Interviewer: What chemical problem does this site pose?

Designer: The target, a bacterial DUF5666 domain-containing protein, presents hydrophobic side chains on strands and glycine-rich loops, with charged residues scattered around them. A binder has to cover the greasy parts while satisfying nearby charges and exposed backbone. Every structure and outcome discussed here is computed, not measured.

Interviewer: The target sequence is: MKVTGTIERRDLEGGIWQLVADDGKRYTLLGGAKEMKAGARVEVEGTLDEGFGIGMAGPQLRVASVRKL

The starting design, an 85-residue helical minibinder, is: SDEAMIAAADEEELDEFIRQLRVILRQYERIGRNFGRIFRRIGRALGLSPRQVRRLRREEYRKMMRQYRRLRRLLQALLRRKAQQ

How does the first candidate, F17Y/R70Q, fare?

Designer: It scores above the starting design and becomes the parent sequence. On binder helix 2, Tyr17 lies against target Leu30 and Gly31, as phenylalanine does. On helix 3, Gln70 gives up a salt bridge to target Asp49 but removes a positive charge beside target Arg62. Relieving that repulsion may help, though neither mutation is tested alone.

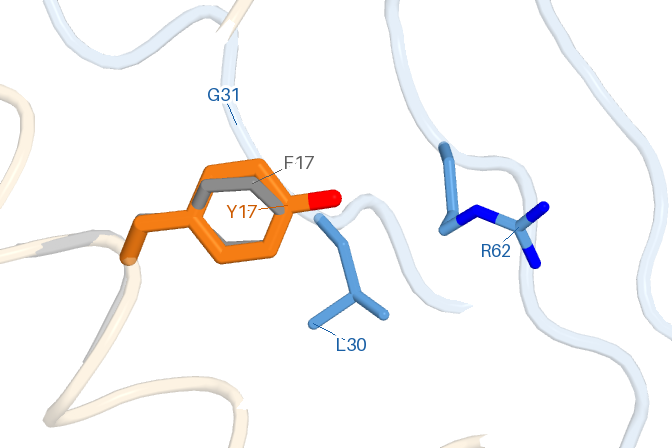
F17Y with target Leu30, Gly31 and Arg62; in close-ups, the old side chain is gray, the new one orange and target residues blue. These views use one predicted model apiece and draw its polar contacts as dashes; some don't hold up in repeat predictions, and the text doesn't count them.

Interviewer: What about D2P/Y17R/R19L/R30K?

Designer: Predicted binding is much weaker, so the parent stays. No reliable complex emerges. The mutations remove the acid that pairs with target Arg62 and the ring on target Leu30, and replace arginines that reach target Glu13, Gly14 and Gly15. Any of these could matter.

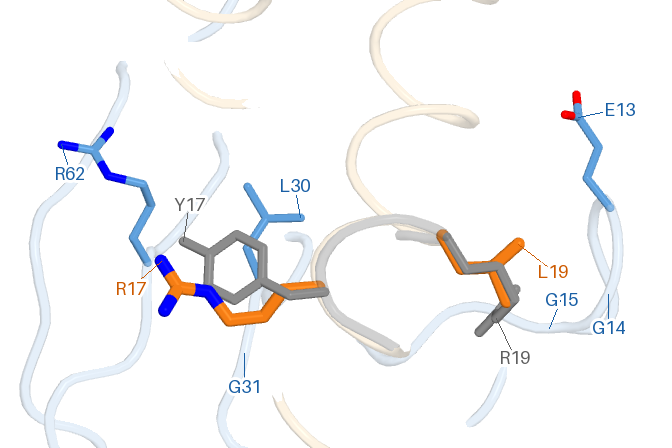
Y17R and R19L overlaid on the parent's pose, with target Gly14, Gly15, Leu30 and Gly31.

Interviewer: And I24F/L46W/Q67N/L78A?

Designer: It ranks higher, and all four carry forward. Phe24 puts a larger, aromatic surface on isoleucine's partners, target Thr28, Leu30 and Gln60. Trp46 reaches target Phe52, where leucine has no lasting contact. Asn67 shifts a backbone hydrogen bond from target Gly51 to Glu50 and touches target Asp49, while Ala78 stays off the interface. Better hydrophobic coverage is a plausible cause, although binder Ile31 and Met64 leave target Phe52.

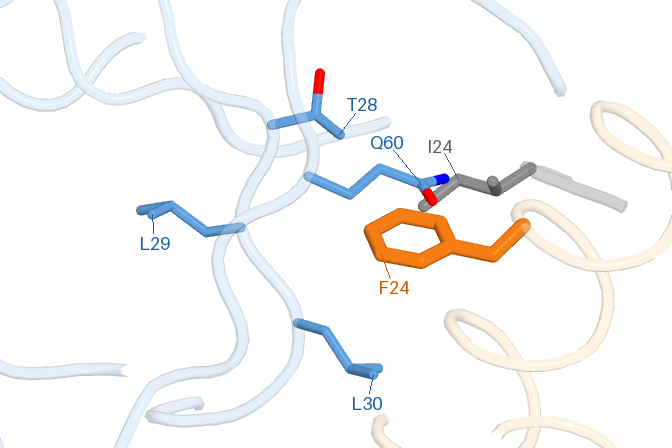
I24F with target Thr28, Leu29, Leu30 and Gln60.

Interviewer: What does K63Y do alone?

Designer: It is expected to hurt badly and is dropped. Binder Lys63 rests against target Glu50; tyrosine keeps that contact and adds target Gly51. Touching more is therefore not enough. I infer that a slim, positively charged side chain suits this acidic loop better than a bulky one.

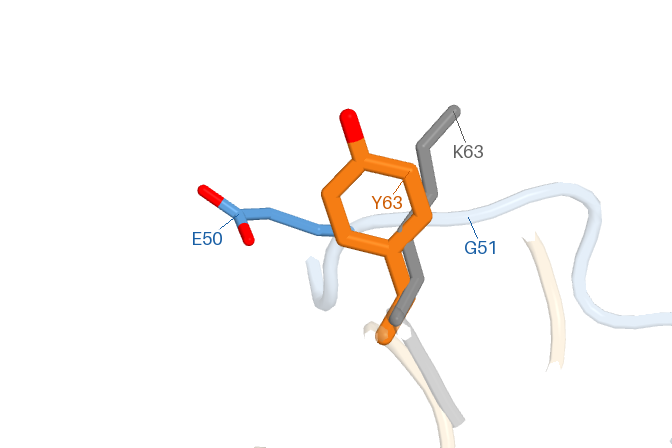
K63Y beside target Glu50 and Gly51.

Interviewer: How does L71N/R72Y compare?

Designer: Predicted binding is stronger, making this the parent sequence. On helix 3, Leu71 only grazes target Leu30 and Arg62, whereas Asn71 hydrogen-bonds to target Gln60. Position 72 has no persistent contact either way. The new pairing of amides is the likelier explanation, but it isn't isolated.

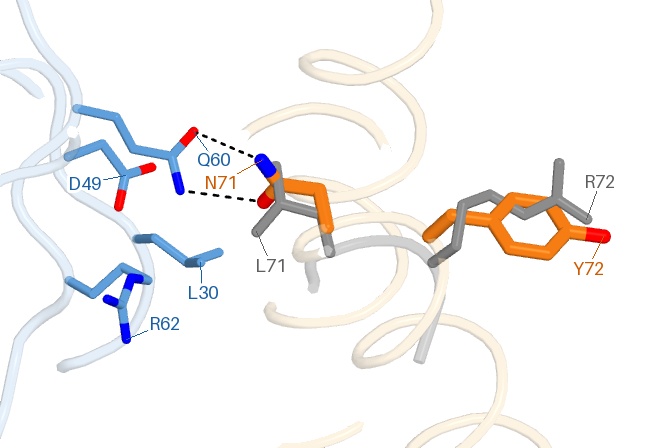
L71N and R72Y with target Leu30, Asp49, Gln60 and Arg62.

Interviewer: Where does F24I/I31M/E60Y/Q70D land?

Designer: Far below the parent, which stands. Ile24 loses the ring's contacts with target Thr28 and Leu29, Met31 keeps target Ile54 but loses Gly55, and Tyr60 stays on target Phe52. The parent's Gln70 now hydrogen-bonds to target Arg62, and the shorter Asp70 loses that bond despite its complementary charge. Binder Trp46 also leaves target Phe52, so several losses may add up.

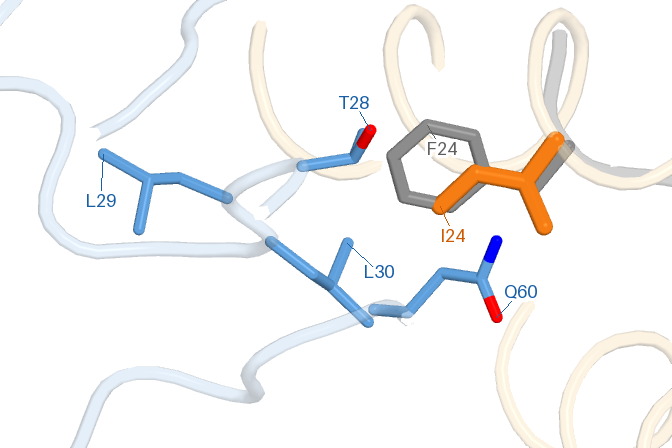
F24I with target Thr28, Leu29, Leu30 and Gln60.

Interviewer: What happens with L21V/Q27L/A45R/N67Q?

Designer: It ranks much lower and is set aside. Its placement is too uncertain to read contacts from. In the parent, Leu21 touches target Leu30, Gln27 brushes target Gly55 and Met56, Asn67 bonds to the backbone of target Glu50, and Ala45 has no partner. Shortening residue 21 or lengthening residue 67 could spoil the fit.

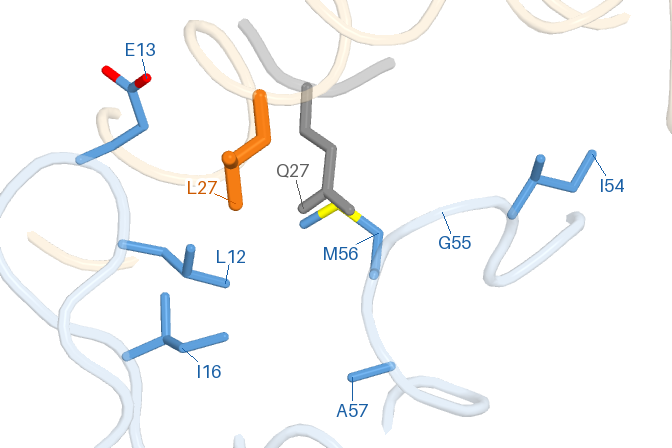
Q27L with target residues including Leu12, Glu13, Gly55 and Met56.

Interviewer: And D2E/R19H/F24Y/K63R?

Designer: This candidate scores far below the parent and isn't kept. Glu2 preserves the salt bridge to target Arg62, while His19 keeps a backbone bond to target Gly15 but not Gly14. Tyr24 leaves target Thr28, Leu29 and Leu30 for Met56, perhaps because its hydroxyl fits that patch poorly. Arg63 loses target Gly51, and binder Arg66 loses its salt bridge to target Glu50. Even conservative mutations can rearrange an interface.

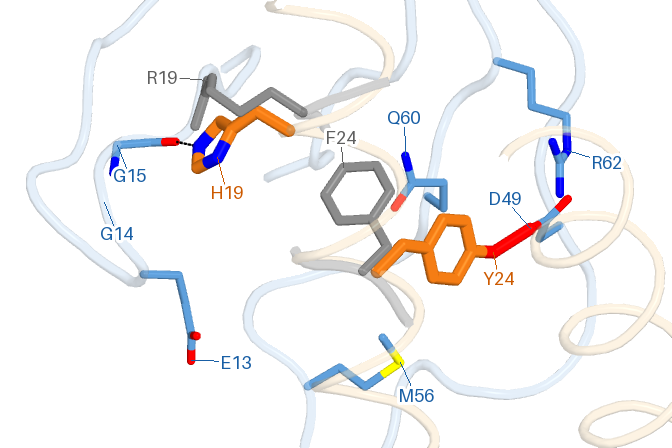
F24Y and R19H with target Gly14, Gly15, Met56 and Gln60.

Interviewer: What about R62P in the binder?

Designer: It is expected to help and joins the parent sequence. Neither side chain at this helix 3 position holds a target contact. Elsewhere, binder Phe24 gains target Ile54, and binder Gln27 gains target Leu12 and a hydrogen bond to target Glu13, while binder Phe39 and Asn67 lose some packing. Proline often bends helices, so it may reposition them, but the local contacts offer no explanation.

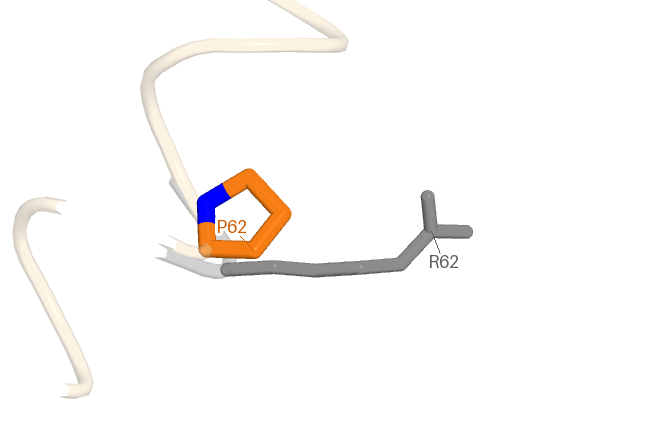
R62P in the binder, with no target residue near enough to draw.

Interviewer: How does D2E/Q27R turn out?

Designer: Predicted binding is far weaker, and both mutations are discarded. Glu2 still pairs with target Arg62, though with less packing. Arg27 reaches target Gly55 and Met56, giving up glutamine's contacts with target Leu12 and Ile54 and its hydrogen bond to target Glu13. Binder Arg26 loses its salt bridge to that same glutamate, suggesting a disturbed polar network.

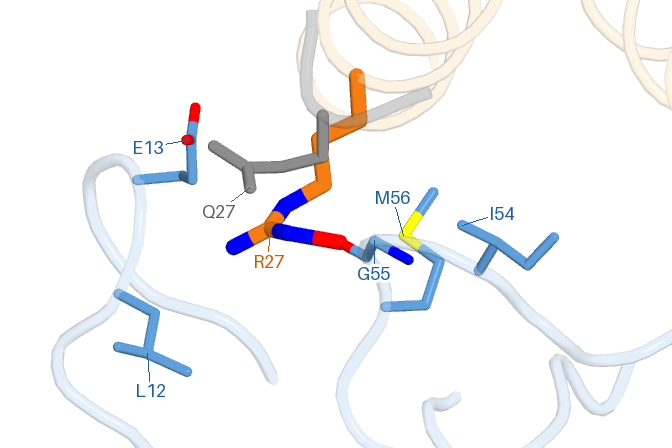
Q27R with target Leu12, Glu13, Ile54, Gly55 and Met56.

Interviewer: What of F39Y/Q52E/M65Q/A77M?

Designer: It scores above the parent and replaces it. Tyr39 sits on target Phe52 just as phenylalanine does, and the three helix 3 positions make no lasting target contact before or after. The contacts don't explain the gain; an effect on the binder's own fold or surface is possible.

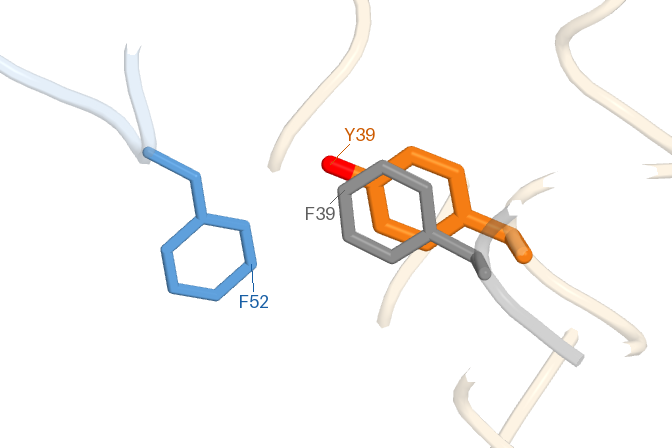
F39Y beside target Phe52.

Interviewer: And F24L/K63N/N67Y/N71H?

Designer: Together they are expected to hurt greatly, so the parent remains. There is no dependable bound arrangement. The candidate replaces the ring on the target's strands, the lysine beside target Glu50, and the asparagines bonding to target Glu50 and Gln60. Their separate effects can't be untangled.

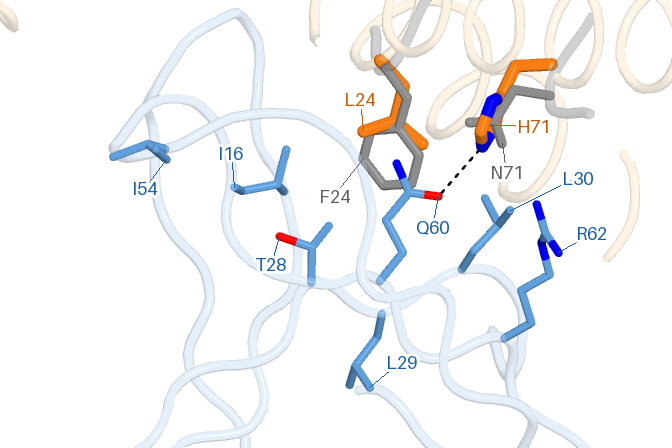
F24L and N71H with target Thr28, Leu30, Ile54, Gln60 and Arg62.

Interviewer: How does E60L do by itself?

Designer: It ranks far lower, and Glu60 stays. Both side chains touch target Phe52, so that contact doesn't explain the drop. Farther away, binder Arg26 loses its salt bridge to target Glu13, Gln27 leaves target Leu12, and Tyr28 loses its hydrogen bond to target Gln60. The glutamate may help set the binder's overall position, even though leucine looks the more natural partner for a ring.

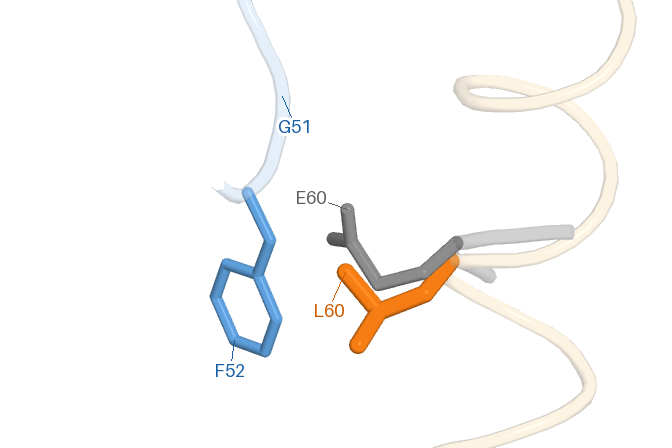
E60L with target Gly51 and Phe52.

Interviewer: What comes of E13D/F24Y/Y28I/L74F?

Designer: Much weaker predicted binding, so nothing carries forward. The complex is poorly defined. In the parent, binder Glu13 touches target Lys34, Leu74 skims target Leu30 and Arg62, and Phe24 and Tyr28 both meet target Ile54 and Gln60. Altering both rings could undermine the middle of the interface.

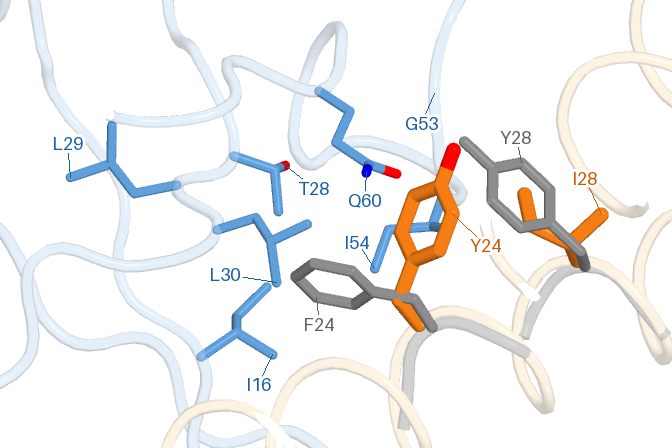
F24Y and Y28I overlaid on the parent's pose, with target Thr28, Leu30, Ile54 and Gln60.

Interviewer: How about A4E/F24L/W46R/N67G?

Designer: It scores far below the parent and is dropped. Leu24 keeps target Leu30 and Gln60 but misses Thr28 and Ile54. Arg46 loses tryptophan's contact with target Phe52, and Gly67 has no side chain to bond with the backbone of target Glu50. Position 4 stays clear of the target. The three interface losses probably share the cost.

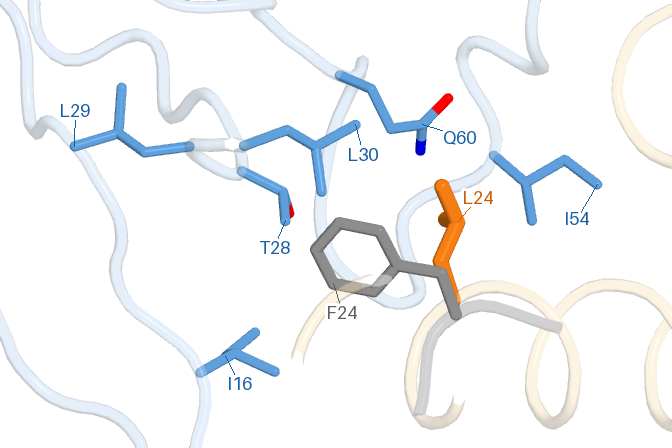
F24L with target Thr28, Leu30, Ile54 and Gln60.

Interviewer: And K63M/N67F?

Designer: The pair ranks much lower, leaving the parent unchanged. No trustworthy pose is predicted. Methionine lacks lysine's charge near target Glu50, and phenylalanine can't supply asparagine's hydrogen bond to that residue's backbone. This stretch of loop seems to prefer polar partners.

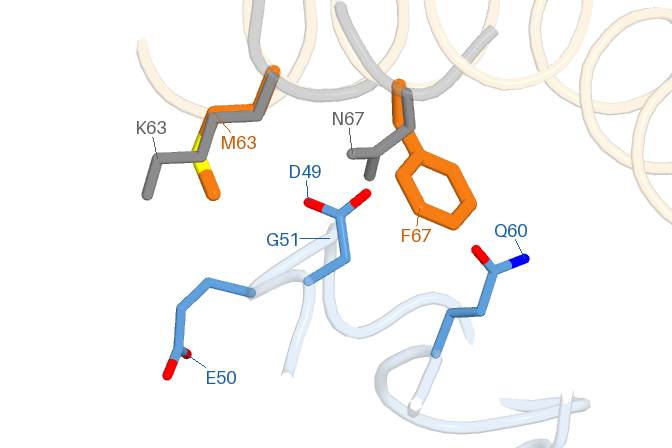
N67F and K63M with target Asp49, Glu50, Gly51 and Gln60.

Interviewer: What does Y17E/Y28T do?

Designer: It is expected to hurt severely, so both tyrosines stay. The binder can't be placed with confidence. In the parent, Tyr17 covers target Leu30, while Tyr28 lies on target Ile54 and bonds to target Gln60. An acid and a short threonine presumably cover those hydrophobic residues poorly.

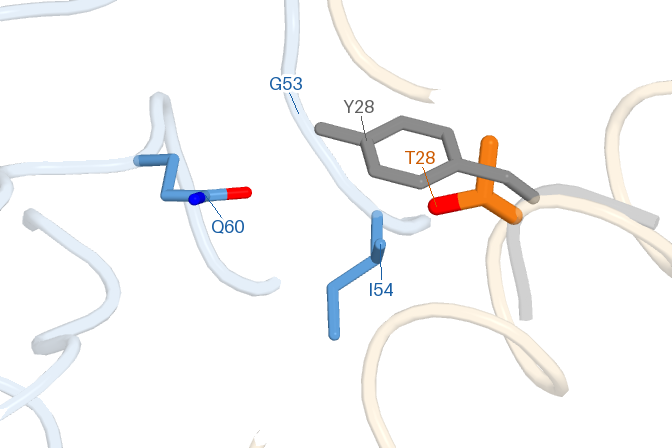
Y28T overlaid on the parent's pose, with target Gly53, Ile54 and Gln60.

Interviewer: How does D10W/V23N/W46F/K63Y fare?

Designer: Predicted binding is far weaker, and the parent is retained. With no convincing complex, only the old contacts can guide us: binder Asp10 pairs with target Lys34, Val23 touches target Glu13, and Trp46 meets target Phe52. K63Y, beside target Glu50, scores poorly alone in an earlier parent, so it is a suspect, though the others may contribute.

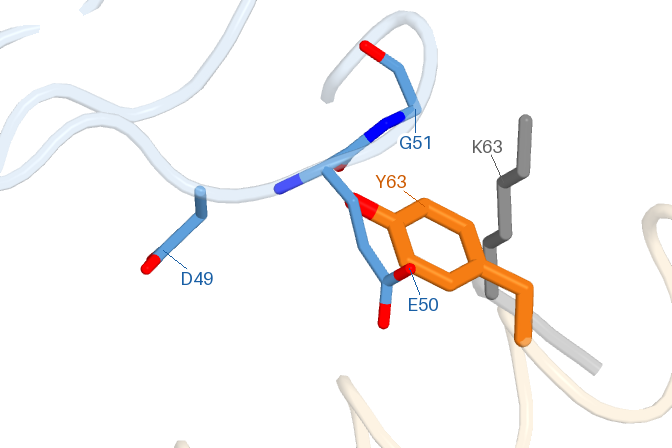
K63Y overlaid on the parent's pose, with target Asp49, Glu50 and Gly51.

Interviewer: Which design is best overall?

Designer: The one combining F17Y/R70Q, I24F/L46W/Q67N/L78A, L71N/R72Y, R62P and F39Y/Q52E/M65Q/A77M. It ranks far higher than the start, and its interface is predicted with confidence.

Its sequence is: SDEAMIAAADEEELDEYIRQLRVFLRQYERIGRNFGRIYRRIGRAWGLSPREVRRLRREEYPKMQRNYRQNYRLLQMALRRKAQQ

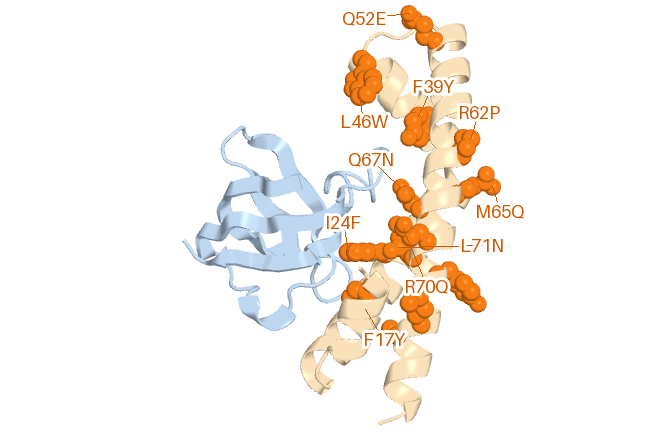
The whole final complex, with the target pale blue, the binder pale orange and side chains that differ from the start as orange spheres.

Interviewer: So what does this target want from a binder?

Designer: The predictions favor aromatic cover from helix 2: Phe24 across target Thr28, Leu30 and Ile54, flanked by Tyr17 and Tyr28, with Tyr39 and Trp46 on target Phe52. Around that, they favor amides of suitable reach: Gln27 to target Glu13, Asn67 to the backbone of target Glu50, Gln70 to target Asp49, and Asn71 to target Gln60. Binder Asp2, Asp10, Arg26 and Arg66 supply opposite charges for target Arg62, Lys34, Glu13 and Glu50, respectively.

Single mutations give the firmest advice: in the binder, the predictions prefer Lys63 to tyrosine, Glu60 to leucine, and Pro62 to arginine. Every candidate replacing Phe24 or Asn67 also ranks far lower, though always with other mutations present. On this evidence, avoid shrinking the central rings, adding a hydroxyl to Phe24, or putting hydrophobic side chains where helix 3 meets the target's acidic loop.